# Mutational analysis of an antibody Fv designed against ribosomal protein bS18

The target was small ribosomal subunit protein bS18 from Bacillus subtilis.

Target sequence: AGGRRGGRAKRRKVCYFTSNGITHIDYKDVDLLKKFVSERGKILPRRVTGTNAKYQRKLTAAIKRARQMALLPYVSGE

Starting Fv, numbered sequentially along each chain: VH: QVQLVQSGAEVKKPGSSVKVSCKASGGTFTDYFYHWVRQAPGQGLEWIGRILLSEDEINYNQKFKGRATITADKSTSTAYMELSSLRSEDTAVYYCARKGKSSYTALQYWGQGTLVTVSS VL: QIQLTQSPSSLSASVGDRVTITCSASSSVDFIYWYQQKPGKAPKAWIYYTSRLQSGVPSRFSGSGSGTDYTLTISSLQPEDFATYYCQQNSGGVGTFGGGTKVEIK

Co-folded model of the target and the binder:
Amino acid sequence: AGGRRGGRAKRRKVCYFTSNGITHIDYKDVDLLKKFVSERGKILPRRVTGTNAKYQRKLTAAIKRARQMALLPYVSGE
Amino acid sequence: QVQLVQSGAEVKKPGSSVKVSCKASGGTFTDYFYHWVRQAPGQGLEWIGRILLSEDEINYNQKFKGRATITADKSTSTAYMELSSLRSEDTAVYYCARKGKSSYTALQYWGQGTLVTVSS
Amino acid sequence: QIQLTQSPSSLSASVGDRVTITCSASSSVDFIYWYQQKPGKAPKAWIYYTSRLQSGVPSRFSGSGSGTDYTLTISSLQPEDFATYYCQQNSGGVGTFGGGTKVEIK
Repeated sequence: AGGRRGGRAKRRKVCYFTSNGITHIDYKDVDLLKKFVSERGKILPRRVTGTNAKYQRKLTAAIKRARQMALLPYVSGE
Repeated sequence: QVQLVQSGAEVKKPGSSVKVSCKASGGTFTDYFYHWVRQAPGQGLEWIGRILLSEDEINYNQKFKGRATITADKSTSTAYMELSSLRSEDTAVYYCARKGKSSYTALQYWGQGTLVTVSS
Repeated sequence: QIQLTQSPSSLSASVGDRVTITCSASSSVDFIYWYQQKPGKAPKAWIYYTSRLQSGVPSRFSGSGSGTDYTLTISSLQPEDFATYYCQQNSGGVGTFGGGTKVEIK
């Protein structure tokens, strides 16, 4: 379960994609995708990252494709 | 191919307003950020703001908040930038620009520029 | 909002010289863009994501940096490289440009 951290009170949750003008998410852009997976390789949820719903769906698809193409690892412990 | 065509040059008096248009072709108009950037004679580039219609997101350079209004019309694929309370230092070439399609791309497509001259 | 300071504001160099232009941000950014502009023309996208060259940009150009400090380097200056170069950032959705660096022939 995702818990809340007390340190978040001062941070605005801004969608990384729209704020940086990224409307197309390339599965080959591993540096971008790595920002949105945990240390264990899980896709980070919207409430943690501030990603809007549209871009979360695009991001998820890109990460899954990157896993299939061996550019990103699957979740560790599986 | 992507093309951005801007409205023609304008001469304005101080205190008035100007509205510059930018008609886009090529690609899905609502899915890209359209940026406004100006350049005074002999000076550098100055970012004014941007709009993404599909997300209703508009952002402004703090310097222009209260004077600049950026809008867009989906039916005509046209973005607009209106600057009010004009001063002589607002004399500049005004550009619209669109980001490229791929992640992290820069402002790849630029309109031809619109010269706005503010003089008494 | 984040200010970008370019240095130098202008420079004179000879064909074949190595040229380095710096861009310093007032606070940390994730990446920057570079644009080339020639007189009377709109700017051209040149480098994106700090170090990736736009299509058609010669390999003598490179970009590097992180945090607050970024550079554009031309390894061997050519006649067509005389132009003004601008850095740009868009962190948090609010963009700013550096003041520009004019590269002139000596």

All structures were computed, and each change in binding reflects how a structure prediction model rated the variant's interface, not a measurement.

## The heavy-chain CDR3 loop

The first round introduced heavy-chain p.Tyr104Pro, replacing a tyrosine that lay against target Ile22, Asp29 and Leu32. Predicted affinity decreased, and the starting design remained the current lead. The variant could not be placed on the target with confidence. Proline removes both the aromatic ring and the backbone amide hydrogen, so lost packing, a distorted loop or both may have been responsible.

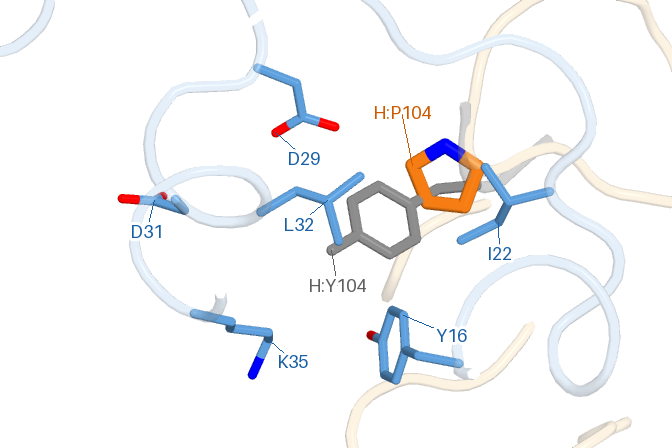
Heavy-chain p.Tyr104Pro, with the old side chain in gray, the new one in orange and target residues, including Tyr16, Ile22, Asp29 and Leu32, in blue. These views use one predicted model apiece and draw its polar contacts as dashes; the discussion ignores those that don't recur across predictions.

In the second round, heavy-chain p.Ala106Pro altered a residue of the same loop that had no stable contact with the target. Predicted affinity again decreased, and the mutation was dropped. No reliable binding geometry emerged. Since the alanine had no interaction to lose, the proline probably acted by restricting the loop's backbone.

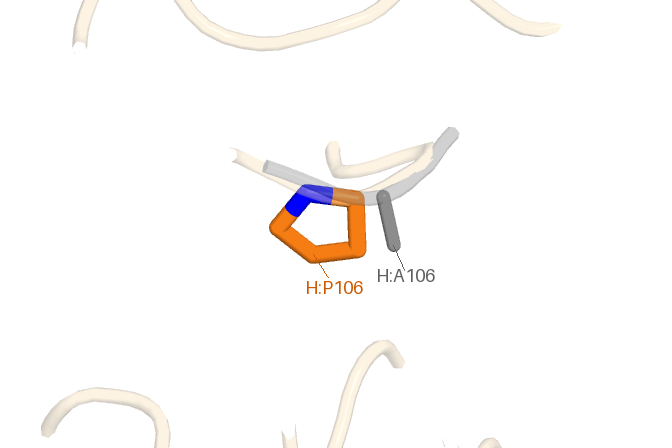
Heavy-chain p.Ala106Pro, with no target residue near enough to be drawn.

## Light-chain CDR1 and the loops around target Thr18 and Ser19

The third round tested light-chain p.Ile32Val, at a CDR1 position that did not steadily engage the target. Predicted affinity was essentially unchanged, so the starting design was retained. The valine also stayed clear of the target. Elsewhere, heavy-chain Tyr104 gained a hydrogen bond to target Tyr16, while heavy-chain Ser103 lost one to the backbone of target Asp26; these and other small shifts may have offset one another.

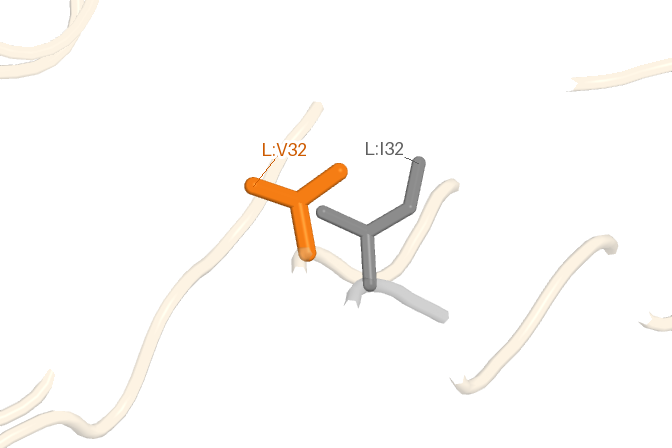
Light-chain p.Ile32Val, with no target residue within drawing distance.

The fourth round combined heavy-chain p.Leu53Pro/heavy-chain p.Lys99Pro/light-chain p.Gly93Tyr. Leu53 had no persistent target contact, Lys99 touched target Gly21 and hydrogen-bonded to its backbone, and Gly93 shared a main-chain hydrogen bond with target Ser19. Predicted affinity increased, and the triple mutant became the current lead.

Light-chain Tyr93 kept the main-chain bond and laid its side chain against target Val14, Thr18 and Ser19, whereas neither proline made a steady contact. Heavy-chain Tyr104 also gained a hydrogen bond to target Tyr16. A ring covering surface that glycine left open is a plausible source of the gain, but so is stiffening of the loops by the prolines, and this round could not separate them.

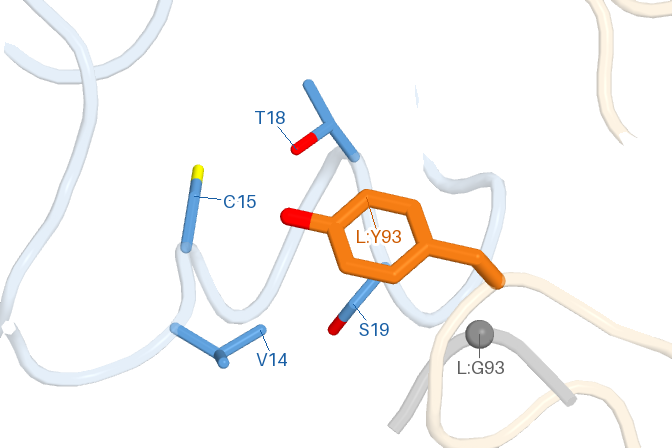
Light-chain p.Gly93Tyr beside target Val14, Cys15, Thr18 and Ser19.

The fifth round applied heavy-chain p.Glu57Leu/heavy-chain p.Tyr104Thr/light-chain p.Tyr93Gly. Glu57 only grazed target Thr18, Tyr104 hydrogen-bonded to target Tyr16 and rested on Tyr16, Ile22 and Leu32, and Tyr93 covered target Val14, Thr18 and Ser19. There was no appreciable change in predicted affinity, and the current lead was kept.

Heavy-chain Thr104 touched only target Ile22, and light-chain Gly93 retained just its main-chain bond. However, heavy-chain Leu57 and Phe33 now packed against target Thr18, and light-chain Asp30 regained a salt bridge to target Lys35. These gains may have compensated for the missing rings. In this combination, at least, neither tyrosine was indispensable.

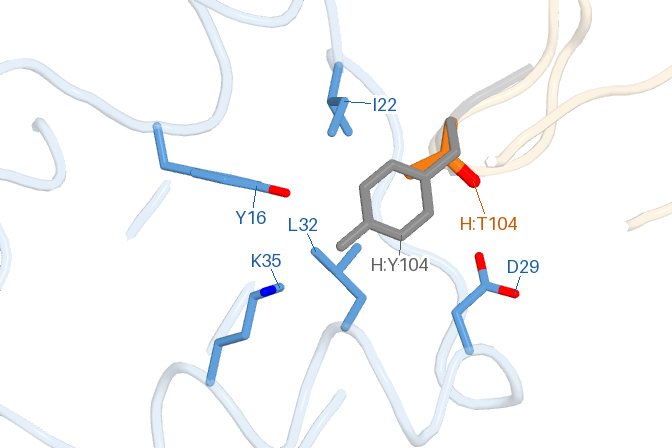
Heavy-chain p.Tyr104Thr with target Tyr16, Ile22, Asp29, Leu32 and Lys35.

Light-chain p.Ile32Val recurred in the sixth round, now in the triple mutant, where the isoleucine still had no stable target contact. Predicted affinity held level, and the mutation was not adopted. The valine remained out of contact, although light-chain Asp30 acquired salt bridges to target Arg4 and Arg12 and light-chain Tyr93 lost touch with target Val14. Removing a methyl group here thus appeared to matter little in either background.

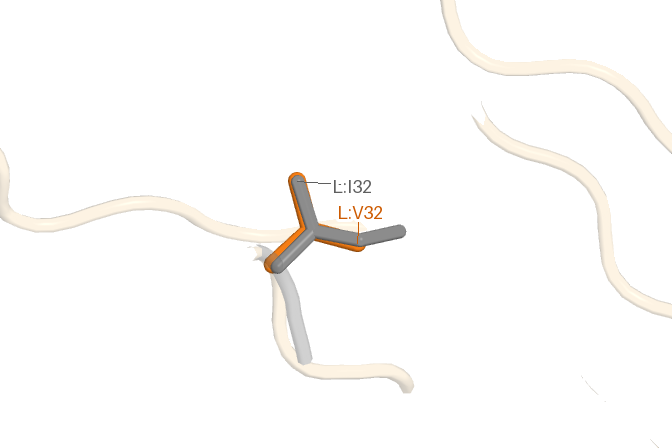
Light-chain p.Ile32Val, too far from the target for any of its residues to appear.

## Heavy-chain CDR2 and target Lys54

In the seventh round, heavy-chain p.Glu55Asp shortened an acidic side chain that formed a salt bridge with target Lys54. An increase in predicted affinity followed, and the mutation was carried forward. Asp55 preserved the salt bridge, while light-chain Asp30 exchanged a hydrogen bond to target Asn20 for one to target Tyr16. With one methylene fewer, aspartate may hold its charge against the lysine at a lower cost in flexibility, although the contacts alone did not establish this.

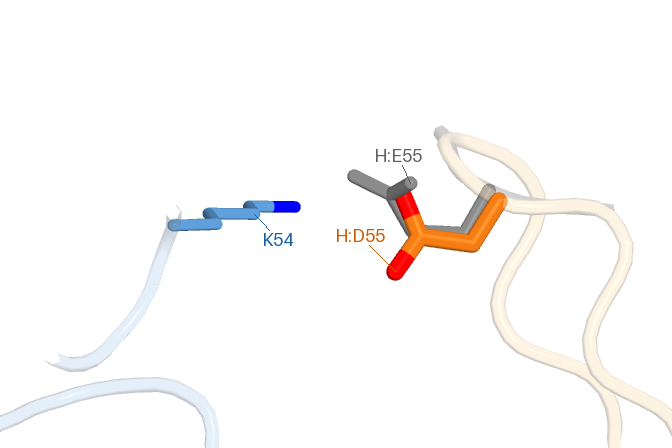
Heavy-chain p.Glu55Asp opposite target Lys54.

The eighth round exchanged that aspartate, the partner of target Lys54, for a neutral amide through heavy-chain p.Asp55Gln. Predicted affinity decreased sharply, and the current lead kept Asp55. The glutamine only brushed target Asn52, Lys54 and Tyr55, and heavy-chain Leu52 lost its packing against target Thr23. Both acids had formed the salt bridge, and glutamine is close to glutamate in size, so the missing negative charge was the likeliest cause.

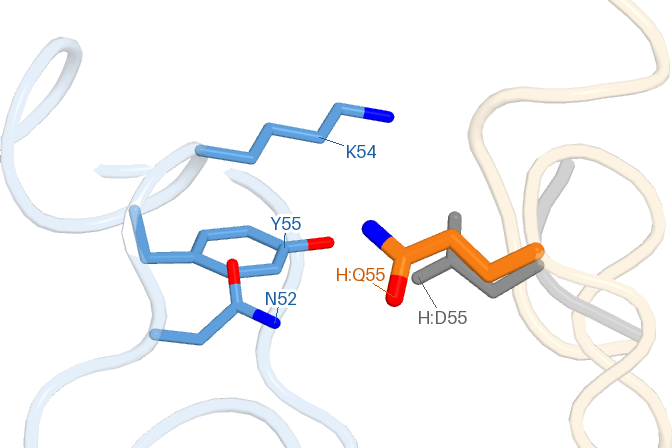
Heavy-chain p.Asp55Gln near target Asn52, Lys54 and Tyr55.

## The loops surrounding target Tyr16 to His24

The ninth round brought together heavy-chain p.Asp31Ser/heavy-chain p.Tyr104Pro/light-chain p.Tyr93Gly. The backbone of heavy-chain Asp31 hydrogen-bonded to target Thr23, Tyr104 engaged target Tyr16, Ile22, Asp29 and Leu32, and Tyr93 lay over target Val14, Thr18 and Ser19. The result was a large decrease in predicted affinity, and the variant was discarded.

The modelled complex was too uncertain for contacts to be assigned. Heavy-chain Pro104 was the leading suspect, having been unfavorable by itself in the first round, but the other mutations may have added to the loss.

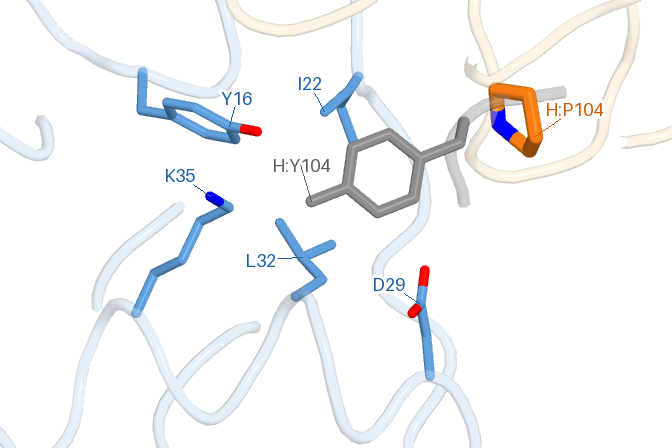
Heavy-chain p.Tyr104Pro among target Tyr16, Ile22, Asp29, Leu32 and Lys35.

The tenth round examined heavy-chain p.Lys101Tyr/heavy-chain p.Tyr104Phe/light-chain p.Asn90Tyr. Lys101 made marginal contact with target His24, Tyr104 supplemented its packing with a hydrogen bond to target Tyr16, and Asn90 sat against target Asn20. Predicted affinity decreased markedly, and none of the mutations was kept.

Heavy-chain Tyr101 packed against target His24, and light-chain Tyr90 against target Asn20 and Gly21. Heavy-chain Phe104 still touched target Tyr16, Ile22 and Leu32, but neither it nor light-chain Asp30 hydrogen-bonded to Tyr16. Leaving that target tyrosine without these partners may have been costly, as may crowding by the new rings. The missing hydroxyl could not be blamed alone, since the Thr104 variant had also lacked this position's bond to Tyr16.

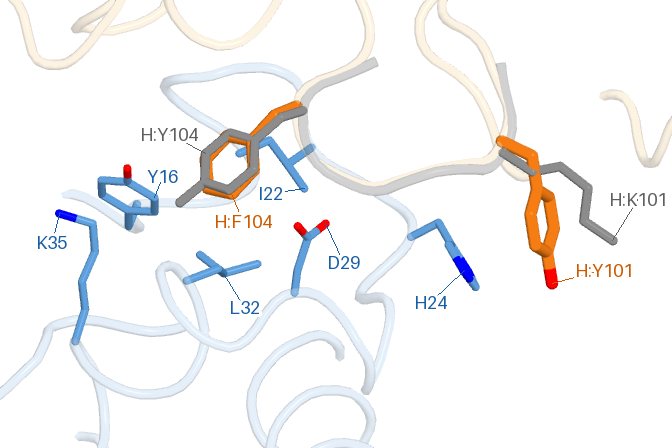
Heavy-chain p.Lys101Tyr/p.Tyr104Phe with target residues including Tyr16, Ile22, His24 and Leu32.

The eleventh round comprised heavy-chain p.Tyr32Ser/heavy-chain p.Arg50Ser/light-chain p.Tyr93Gln. Tyr32 scarcely reached target Thr23, Arg50 hydrogen-bonded to the backbone of target Thr18 and Ser19, and Tyr93 covered those same residues and Val14. Predicted affinity decreased steeply, leaving the current lead in place.

No dependable placement on the target was obtained. Changing Arg50 and Tyr93 together could have loosened the hold of both antibody chains on the same stretch of helix, although no single mutation could be held responsible.

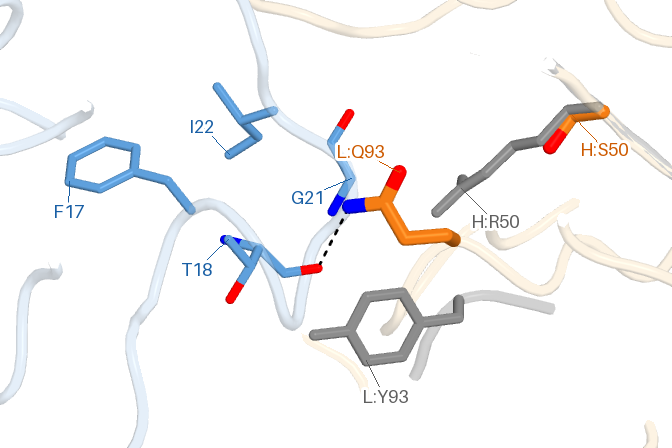
Heavy-chain p.Arg50Ser/light-chain p.Tyr93Gln near target Phe17, Thr18, Gly21 and Ile22, with the previous binder superimposed on the new pose.

## Individual positions in the CDR3 loops and light-chain CDR1

In the twelfth round, heavy-chain p.Thr105Ser removed a methyl group from a residue that adjoined Tyr104 but had no lasting target contact. Predicted affinity increased, and this variant became the current lead. The serine made no steady contact either, and none was gained or lost elsewhere, so the contacts did not explain the result. A subtle effect on loop conformation was one possibility.

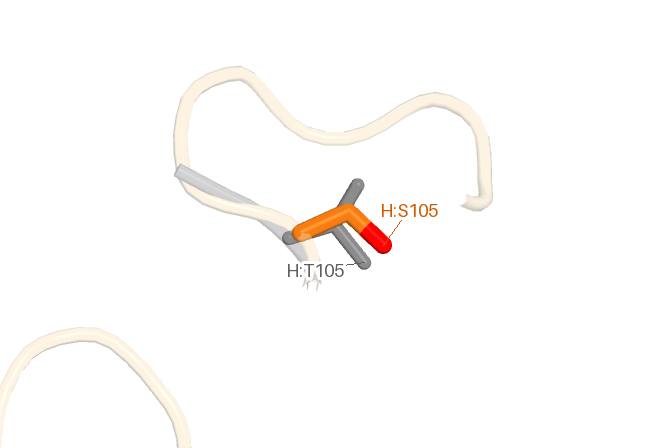
Heavy-chain p.Thr105Ser, with no target residue close enough to show.

The thirteenth round made light-chain p.Tyr93Asn alone, replacing the ring that lay on target Val14, Thr18 and Ser19. Predicted affinity decreased, and the tyrosine was retained. Asn93 kept the main-chain bond to Ser19 and added a further hydrogen bond to its backbone, but no longer reached Val14 or Thr18. Light-chain Tyr49 also lost contact with target Asp31. The added polar bond apparently did not replace the burial of nonpolar valine and threonine surface, which supported a contribution from Tyr93 in the fourth round.

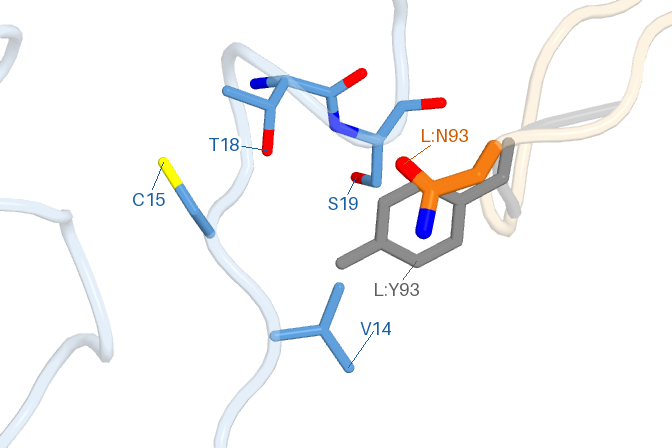
Light-chain p.Tyr93Asn beside target Val14, Cys15, Thr18 and Ser19.

Heavy-chain p.Lys101Asn, in the fourteenth round, replaced the lysine that skimmed target His24. Predicted affinity stayed about the same, and the current lead was unaltered. Asn101 hydrogen-bonded to His24 through its backbone, while heavy-chain Tyr32 ceased to pack against that histidine, so one interaction may simply have been traded for another.

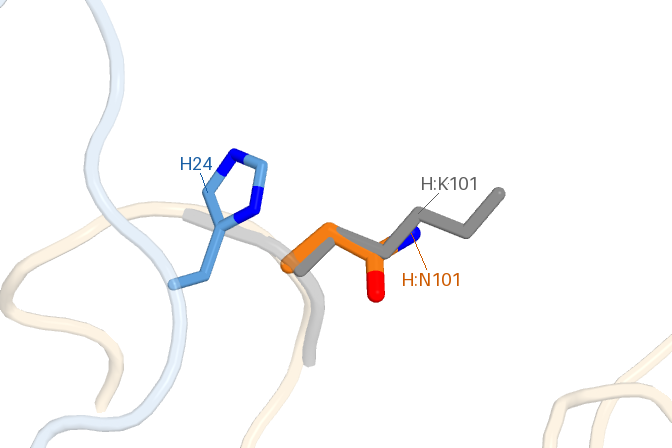
Heavy-chain p.Lys101Asn next to target His24.

The fifteenth round tested light-chain p.Val29Ile, enlarging a CDR1 residue that had no consistent contact with the target. The mutation left predicted affinity effectively unchanged and was not carried forward. The isoleucine likewise stayed out of the interface, suggesting that the loop accommodated the extra methyl group.

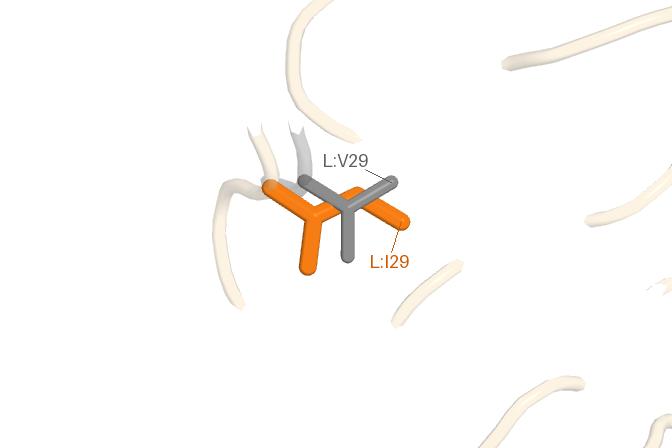
Light-chain p.Val29Ile, with no target residue in drawing range.

## The interface as a whole

The best design overall was that of the twelfth round, which carried heavy-chain p.Leu53Pro/p.Glu55Asp/p.Lys99Pro/p.Thr105Ser and light-chain p.Gly93Tyr. Its predicted affinity was far higher than that of the starting Fv, although its interface was modelled with only moderate confidence.

Final design: VH: QVQLVQSGAEVKKPGSSVKVSCKASGGTFTDYFYHWVRQAPGQGLEWIGRILPSDDEINYNQKFKGRATITADKSTSTAYMELSSLRSEDTAVYYCARPGKSSYSALQYWGQGTLVTVSS VL: QIQLTQSPSSLSASVGDRVTITCSASSSVDFIYWYQQKPGKAPKAWIYYTSRLQSGVPSRFSGSGSGTDYTLTISSLQPEDFATYYCQQNSGYVGTFGGGTKVEIK

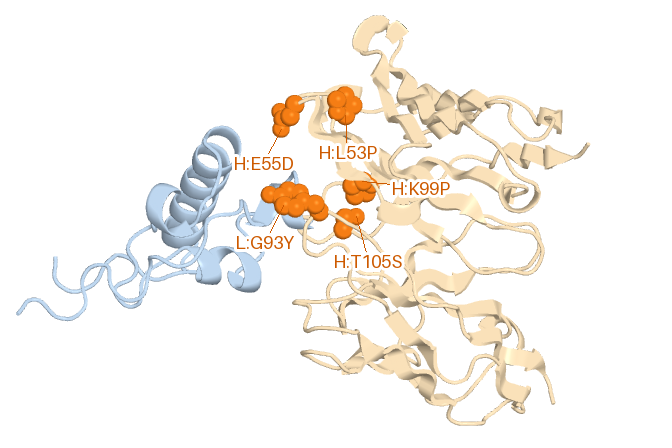
The whole final complex, with the target in pale blue, the binder in pale orange and the side chains that differ from the start as orange spheres.

The predictions favored a binder that combined aromatic packing with hydrogen bonds to the target backbone and complementary charges. The clearest preferences were for an acid at heavy-chain position 55, ideally aspartate, facing target Lys54, and for tyrosine at light-chain position 93, over target Val14, Thr18 and Ser19. Tyrosine also suited heavy-chain position 104, where it could pack against target Ile22 and Leu32 while hydrogen-bonding to Tyr16, although one combination dispensed with both tyrosines at no net predicted cost. Away from direct contact, serine was preferred to threonine at heavy-chain position 105.

Other positions carried the modelled interface without being tested singly. Heavy-chain Arg50 and Ser103 bonded to the target backbone, heavy-chain Phe33 and Leu52 supplied nonpolar surface around target Thr23, light-chain Asp30 paired with target Lys35, and light-chain Arg52 paired with target Asp29 and Asp31.

The predictions disfavored proline at heavy-chain positions 104 and 106, even though it was accepted at 53 and 99 within a favorable combination. They also argued against neutralizing heavy-chain position 55 and against asparagine at light-chain position 93. The combinations that added rings at heavy-chain 101 and light-chain 90, or removed heavy-chain Arg50 along with light-chain Tyr93, were strongly disfavored as a whole, while conservative exchanges at light-chain positions 29 and 32 offered no predicted benefit.